User: The target is bis(5'-nucleosyl)-tetraphosphatase (symmetrical) from Hathewaya.

Target sequence: MWSEDKIDKYLRDNLKENRYIHTYGVVKAAEELSEIYGVNKEKARLASLLHDCAKYLSKEEIFDILHSEHIKLDEIIRHMPDIMHGVCAAIIAKNLMGVHDEEVLEAVRCHTTGKANMTNLDKIIYLADCIEENRKYSGVDELRDLSRDNLDEAVIKALEQTMLYVIKNGHLLHPETIKARNYLILNHRYLK

Starting binder: MSEELAKSGVLTLEEAQELVERALKDPRAAYFFLALARIYKRRGGNPEVIQAFEDAFNEVMKKH

Structure prediction before any mutation:
């Protein structure tokens, strides 16, 4: 596995400055949440470092990377390939950087959409991406406060904010985001 | 050598060749090397590393 310094050099070479700064904001937020919720801090740090490493891939690069792992393109992916940068980041992390921790790779993979039955590491990375210190949108401070108090309710709120944003702007809504939210509603509000 | 590391990012030619050797068992894995070649070419990376990835893709495609 690559050292953290080697991963950092890759990020500097491949990310725009604002995205690089955002990445370390996510690292800080994920480490804080991992301490609160009893998740392995080193895994949270690594997943945070990796999560956007494929952010600026071209459409052709995304499709070739997905093809290399036998991932079929559906109509949502064809029309919104950037939604797959989490999946591509996990593939790059595994095959280029030698990351083999499946918990870390899964948190990276699903950080863009969420998924049904996220682990606490998955939830922390998804949430950290939304609340890191450089984020400036209406309601972010309320979400930051909720994140420290209730992980599942904070993730539900983050998913809802994403869904509302996507719908308001007339963009495609990925089915996995809906499944993520419905799983949490059913299993942490209704069936608890 | 130091100038090439500054230009090519993090991969040496030896590291690129090691990646190629590990991945030659699956023809679809060659598309990962094609993507890497494009990424490094776009960043002005080490021409020898780029060529190693392109050669790996072409070699796999000829055999499979």
């Amino acid at each position: 596995m690559w050292s953290e310094d080697k991963i950092d050099k890759y990020l500097r070479d491949n990310l725009k400055e604002n995205r690089y700064i955002h990445t370390y904001g996510v690292v800080k937020a994920a480490e804080e949440l991992s301490e609160i919720y009893g998740v392995n801090k080193e895994k949270a740090r690594l997943a945070s470092l990796l999560h956007d490493c494929a952010k600026y891939l071209s459409k052709e690069e995304i499709f070739d990377i997905l093809h290399s792992e036998h991932i079929k393109l559906d109509e949502i992916i064809r029309h919104m390939p950037d939604i797959m940068h989490g999946v591509c980041a996990a593939i790059i992390a595994k095959n280029l950087m030698g990351v083999h921790d499946e918990e870390v790779l899964e948190a990276v993979r699903c950080h863009t959409t969420g998924k049904a039955n996220m682990t606490n590491l998955d939830k922390i990375i998804y949430l950290a991406d939304c609340i890191e210190e450089n984020r400036k949108y209406s309601g972010v401070d309320e979400l930051r406060d909720l994140s420290r108090d209730n992980l599942d309710e904070a993730v539900i709120k983050a998913l809802e904010q994403t869904m509302l944003y996507v719908i308001k702007n007339g963009h495609l809504l990925h089915p996995e985001t809906i499944k993520a939210r419905n799983y949490l509603i059913l299993n942490h509000r209704y069936l608890k | 050598m130091s100038e090439e590391l500054a230009k090519s990012g993090v991969l040496t030619l030896e590291e690129a060749q090691e990646l190629v050797e590990r991945a030659l068992k699956d023809p679809r894995a060659a598309y990962f090397f094609l993507a890497l070649a494009r990424i490094y070419k776009r960043r002005g990376g080490n021409p020898e590393v780029i060529q190693a990835f392109e050669d790996a893709f072409n070699e796999v495609m000829k055999k499979h």

Advisor: All structures and outcomes here are computed predictions, with no binding measurements behind them.

User: In the binder's third helix, Y31 lies against the target's D64, H67 and S68. What does Y31K do?

Advisor: The swap is predicted to be neutral, so the starting design remains the incumbent, the best so far. K31 keeps only S68, and the binder shifts, losing some contacts while its A35 and I39 gain the target's D64 and I65, respectively. These changes may offset each other.

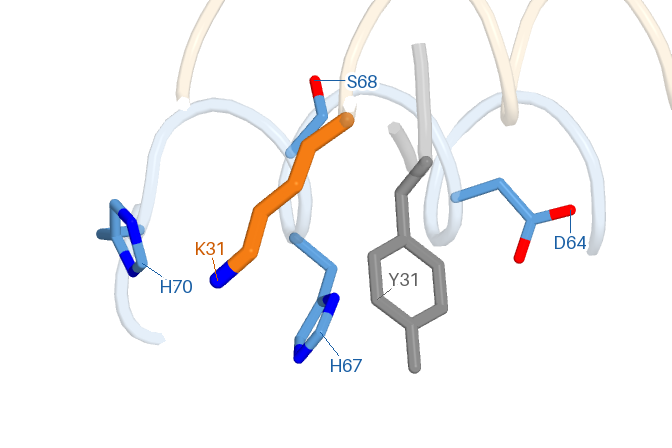
Y31K beside the target's D64, H67 and S68, with the old side chain gray, the new one orange and target residues blue. Each close-up shows one of several predicted models, with close polar atoms joined by dashes; the text follows the consensus of the predictions, so the two can differ.

User: Next door, F32 nestles among the target's I91, I92, N95 and L96. How does F32Y fare?

Advisor: This mutant is predicted to bind far more weakly and is dropped. It has no reliable placement on the target, so its contacts are unknown. A largely nonpolar pocket may lack either room or a hydrogen-bonding partner for the added hydroxyl.

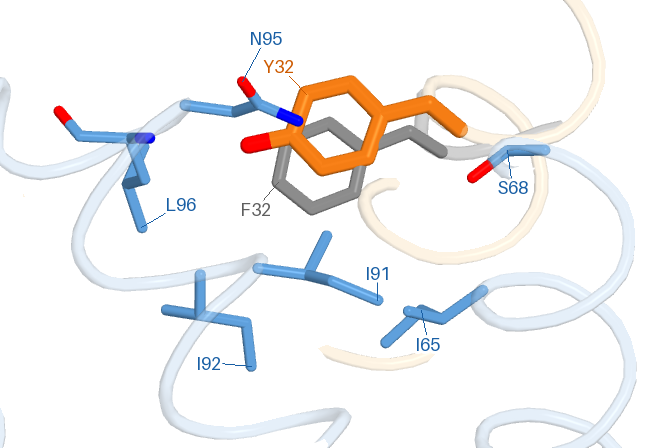
F32Y with the target's I91, I92, N95 and L96.

User: R42, late in that helix, forms a salt bridge with the target's E61. What about R42K?

Advisor: Predicted binding is essentially unchanged, and the incumbent stays. Lysine makes the same bridge, suggesting that either positive side chain serves here.

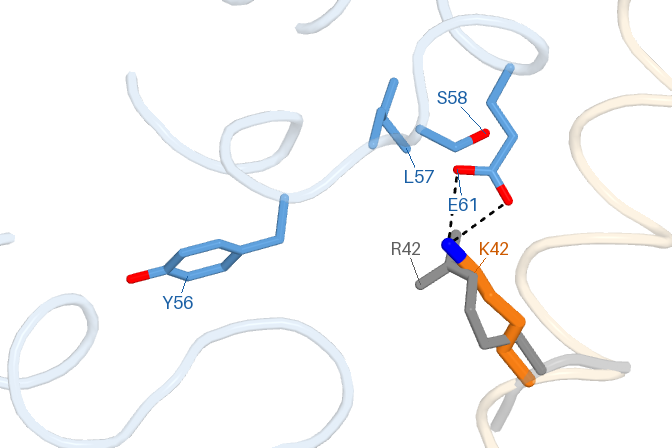
R42K near the target's E61.

User: The binder's loop residue V10 touches the target's W2, K6, K9 and Y10. What happens with V10A?

Advisor: It is predicted to bind more tightly and becomes the incumbent. A10 gives up those packing contacts but hydrogen-bonds to the target's K6 through its backbone. The smaller side chain may let the loop settle where that bond can form.

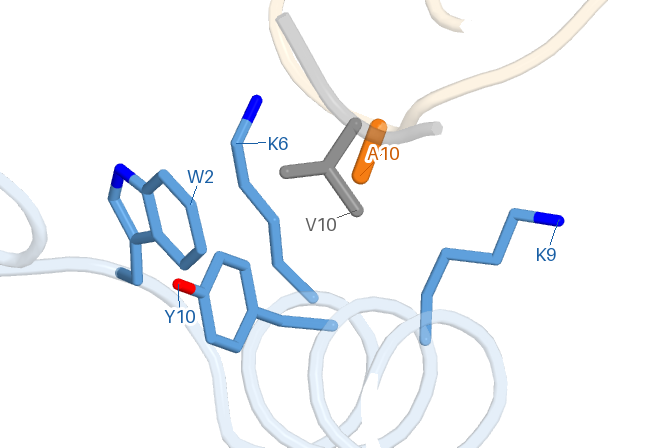
V10A among the target's W2, K6, K9 and Y10.

User: G44, in the loop after the third helix, has no lasting contact with the target. And G44F?

Advisor: The swap is predicted to be strongly deleterious and is not kept. F44 makes no lasting contact either, so the interface offers no explanation. Glycine allows backbone angles that other residues find costly, which might matter in this turn.

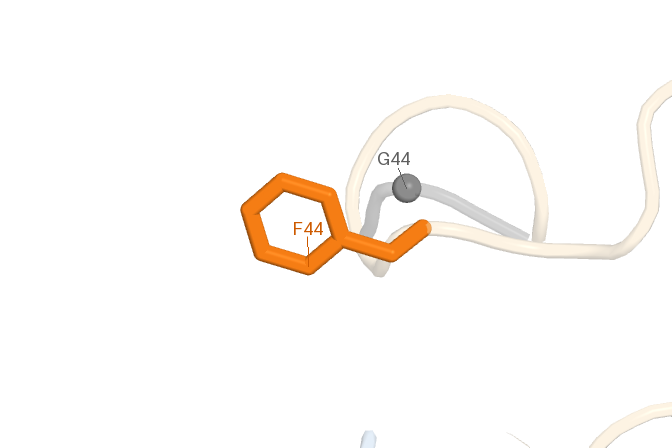
G44F, with no target residue near enough to show.

User: In the incumbent, Y31 rests against the target's D64 and H67. What comes of Y31H?

Advisor: The mutant is predicted to bind worse, so tyrosine stays. H31 retains both contacts and adds a hydrogen bond to D64, which leaves the decline unexplained. An extra bond is no guarantee, since polar groups must shed water to form one.

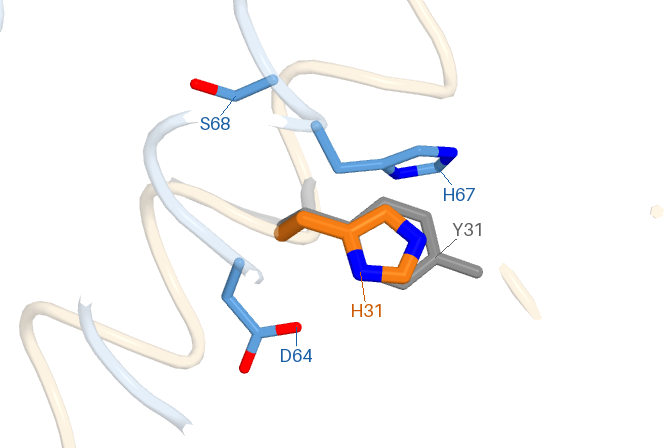
Y31H beside the target's D64, H67 and S68.

User: A35, midway along the third helix, meets the target's I65. How about A35I?

Advisor: Much weaker binding is predicted, and alanine is retained. The mutant finds no dependable binding position. Probably the two surfaces approach too closely here to admit a branched side chain.

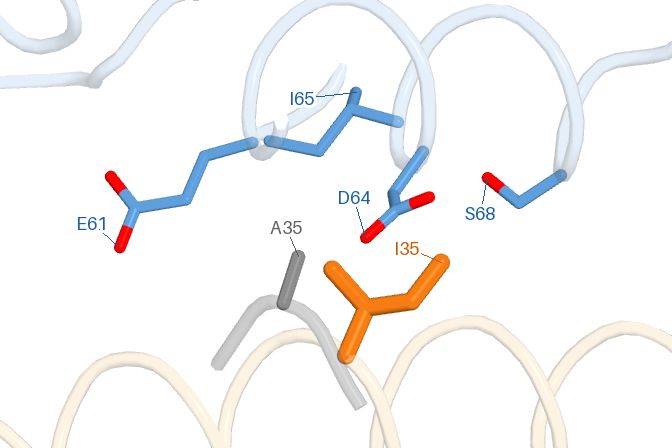
A35I with the target's E61, D64, I65 and S68.

User: At opposite ends of that helix, R28 touches the target's S68 and hydrogen-bonds to H70, while Y40 touches the target's Y10. What do R28D and Y40A do together?

Advisor: The pair is predicted to be deleterious, and neither is carried forward. D28 hydrogen-bonds to the target's H67 and H70, while A40 loses hold of Y10. The binder's A10 and F32 pick up contacts elsewhere. Either the new negative charge or the missing ring could be responsible; this mutant cannot separate them.

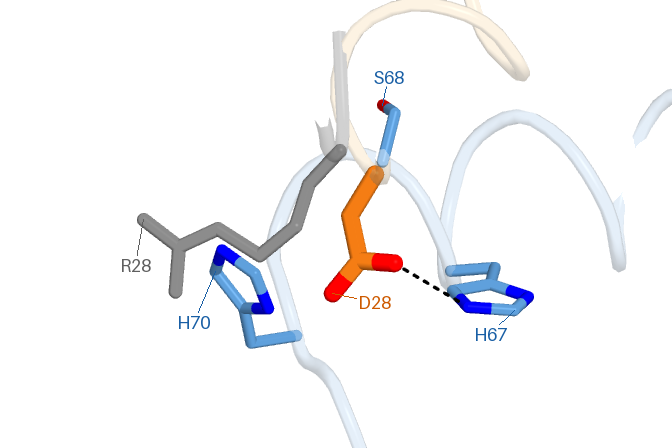
R28D near the target's H67, S68 and H70.

User: R22, in the second helix, makes no persistent target contact. What is the effect of R22Q?

Advisor: It is predicted to be neutral, leaving the incumbent in place. Glutamine also stays clear of the target, so the charge here seems to matter little.

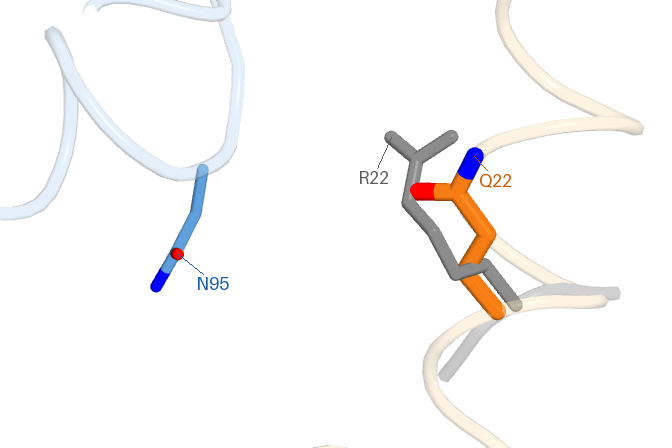
R22Q with the target's N95.

User: R43 ends the third helix, touching the target's D13 and N14 and hydrogen-bonding to the N14 backbone. What if it becomes R43E?

Advisor: The mutant is predicted to bind about as well and is not adopted. E43 touches only D13. Tolerance of both a reversed charge and a lost bond suggests that this edge contributes little.

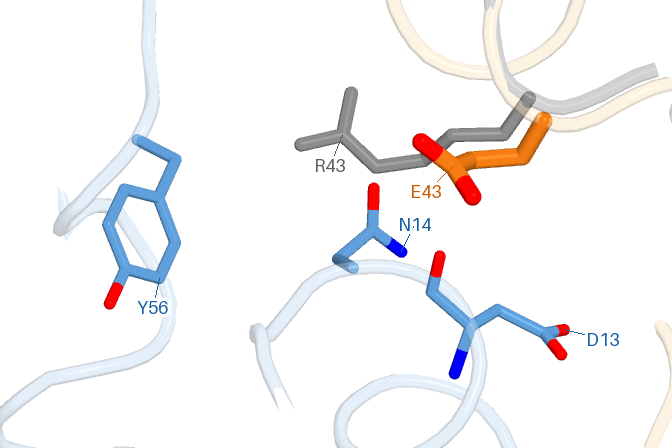
R43E beside the target's D13, N14 and Y56.

User: L34, also in the third helix, only grazes the target's D64. What does L34K give?

Advisor: Tighter binding is predicted, making this the new incumbent. K34 lies against D64 and forms salt bridges with it and the target's E60, although the binder's R43 loses its bond to N14. Lysine's reach and positive charge likely suit this acidic patch better than leucine does.

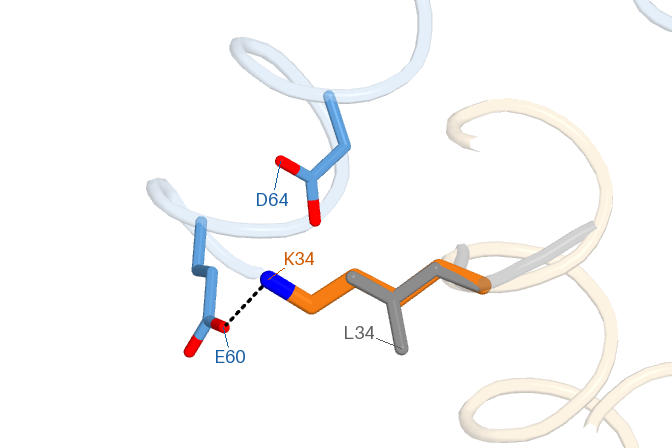
L34K with the target's E60 and D64.

User: D26, in the loop before that helix, hydrogen-bonds to the target's H70, and the binder's L36 touches the target's L96. What about D26E with L36A?

Advisor: Together they are predicted to be neutral, so neither is kept. E26 merely brushes H70, and A36 no longer reaches the target. Both original contacts appear dispensable, though the swaps could be masking each other's effects.

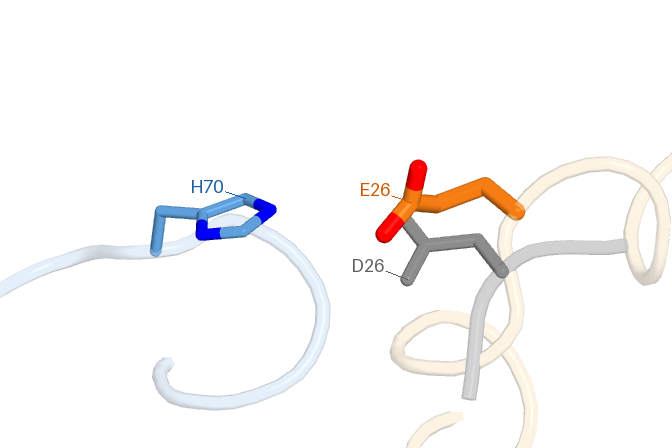
D26E next to the target's H70.

User: In the second helix, L19 leans on the target's L96, while R22 has no stable partner on the target. How do L19V and R22N fare?

Advisor: This mutant is predicted to bind more weakly and is set aside. V19 still touches L96 and N22 remains unengaged, so the contacts do not account for it. Valine and asparagine both favor helices less than the residues they replace, which may unsettle the binder, but neither can be singled out.

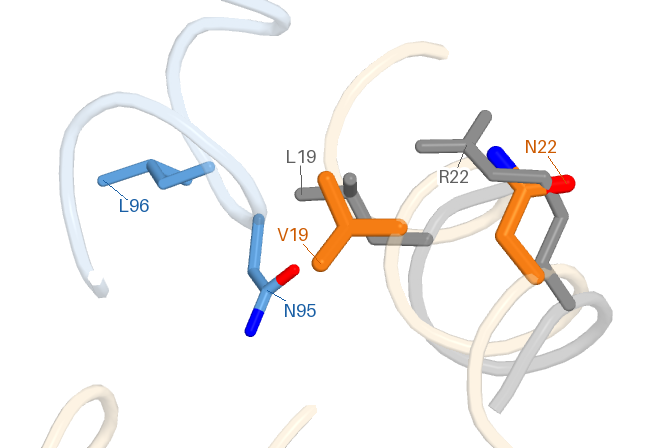
L19V and R22N near the target's N95 and L96.

User: The binder's loop residue L11 now just skims the target's W2, K6 and L96. And L11M?

Advisor: Predicted binding hardly moves, and leucine stays. M11 settles against W2, while the binder's R38 loses a contact with the target's E60. Either nonpolar side chain seems adequate.

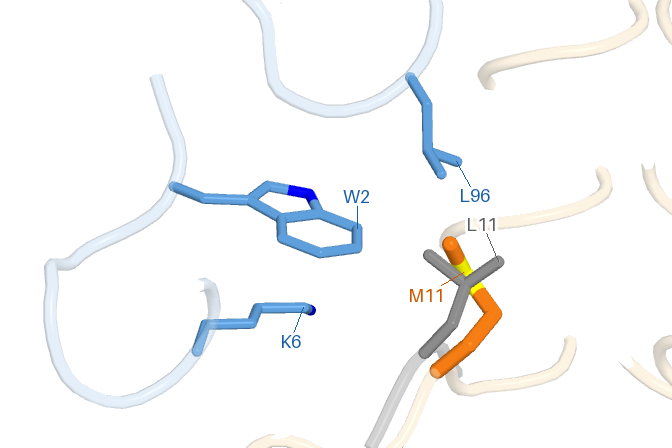
L11M with the target's W2, K6 and L96.

User: R38, in the third helix, touches the target's E60 and E61, forming a salt bridge with E60. What does R38W do?

Advisor: The swap is predicted to be neutral, and the incumbent stands. W38 touches only E61, with no bridge. Its broad ring may compensate, or the binder's K34 and R42 may already supply enough positive charge.

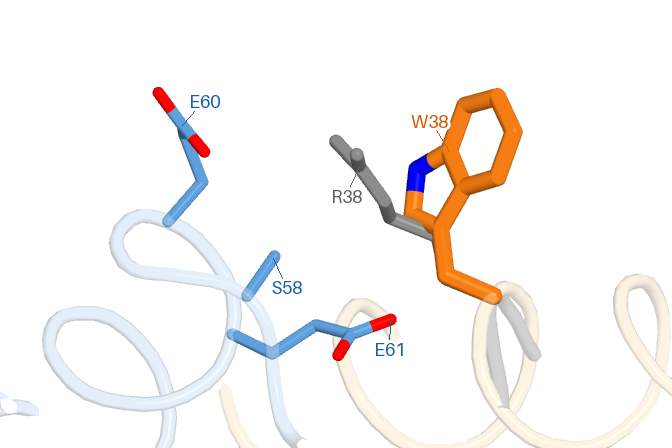
R38W near the target's S58, E60 and E61.

User: R28 currently lies along the target's H67, S68 and H70, with a hydrogen bond to H70. What about R28N?

Advisor: It is predicted to bind better and takes over as incumbent. N28 keeps S68 and the H70 bond, and adds a hydrogen bond to the backbone of H67. The binder's Y31 also regains S68. An uncharged side chain may suit these histidines, and the amide can donate a bond as well as accept one.

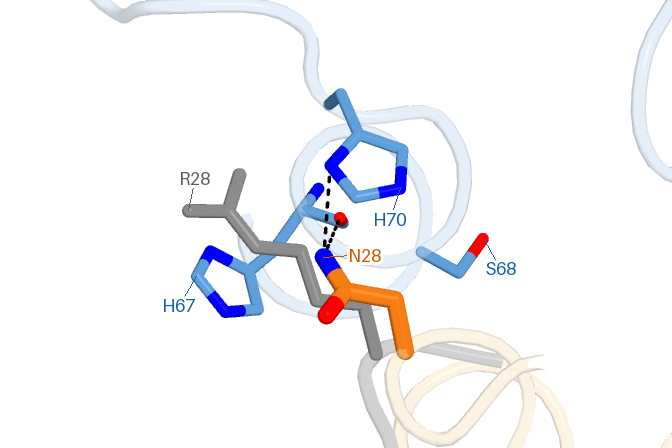
R28N among the target's H67, S68 and H70.

User: The binder's G44 still has no lasting target contact. What does G44F do in this incumbent?

Advisor: Here it is predicted to be neutral, and glycine stays. F44 again sits apart from the target. The earlier large penalty therefore depends on the surrounding sequence or reflects uncertainty in the prediction; it does not show that glycine is required.

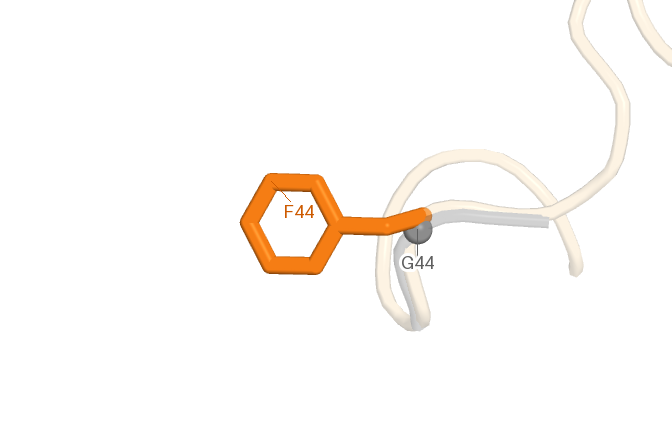
G44F, with no target residue close enough to draw.

User: G9, ending the binder's first helix, lightly brushes the target's K6 and K9. N28 touches the target's S68 and hydrogen-bonds to H67 and H70. What happens with G9V and N28Y?

Advisor: The pair is predicted to be beneficial, and both swaps enter the incumbent. V9 fits against the target's D5, K6 and K9, with a backbone hydrogen bond to K6. Y28 trades hydrogen bonds for packing along H67, S68 and H70. The binder's M1 also gains the target's K9 and R12, and A10 gains K9, while R38 loses some contact with E60. Broader packing at both ends plausibly helps, but neither swap can take the credit alone.

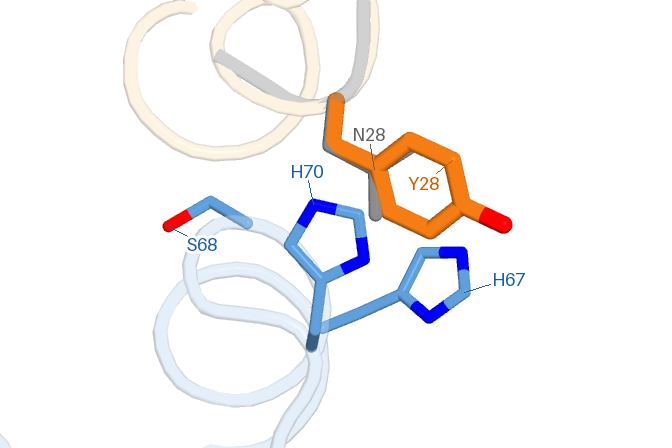
N28Y against the target's H67, S68 and H70.

User: Which design is best overall?

Advisor: That last mutant, which differs from the start by G9V, V10A, R28Y and L34K. It is predicted to bind far more tightly than the starting design, with a confidently modelled interface.

Final binder: MSEELAKSVALTLEEAQELVERALKDPYAAYFFKALARIYKRRGGNPEVIQAFEDAFNEVMKKH

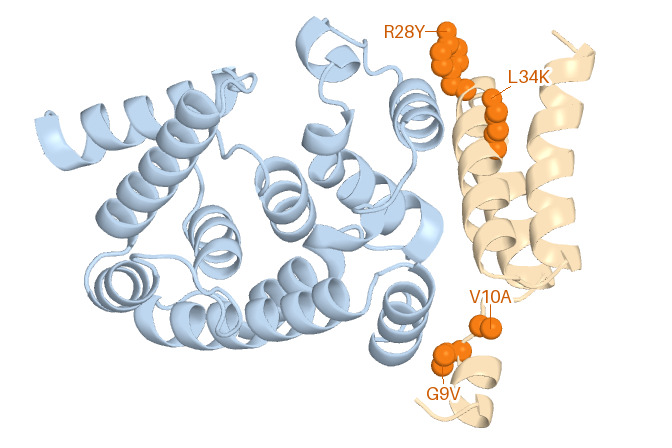
The final complex, with the target pale blue, the binder pale orange and the changed side chains as orange spheres.

User: What does this target want from a binder?

Advisor: The predictions favor an interface built on the binder's third helix, with phenylalanine at 32 against the target's I65, I91, I92 and N95, and a small alanine at 35 facing I65. They favor positive charge toward the target's acidic E60, E61 and D64, especially lysine at binder position 34. Arginine and lysine both serve at 42, while 38 and 43 tolerate losing their positive charge.

Near the target's H67, S68 and H70, they favor an uncharged residue at binder position 28: asparagine, or tyrosine alongside V9. Tyrosine or lysine fits at 31. Near the target's K6, they favor alanine at binder position 10, whose backbone hydrogen-bonds to that lysine.

The swaps to avoid, on these predictions, are above all F32Y and A35I, followed by Y31H and the pairs R28D with Y40A and L19V with R22N. G44F offers no predicted gain and carries an uncertain risk.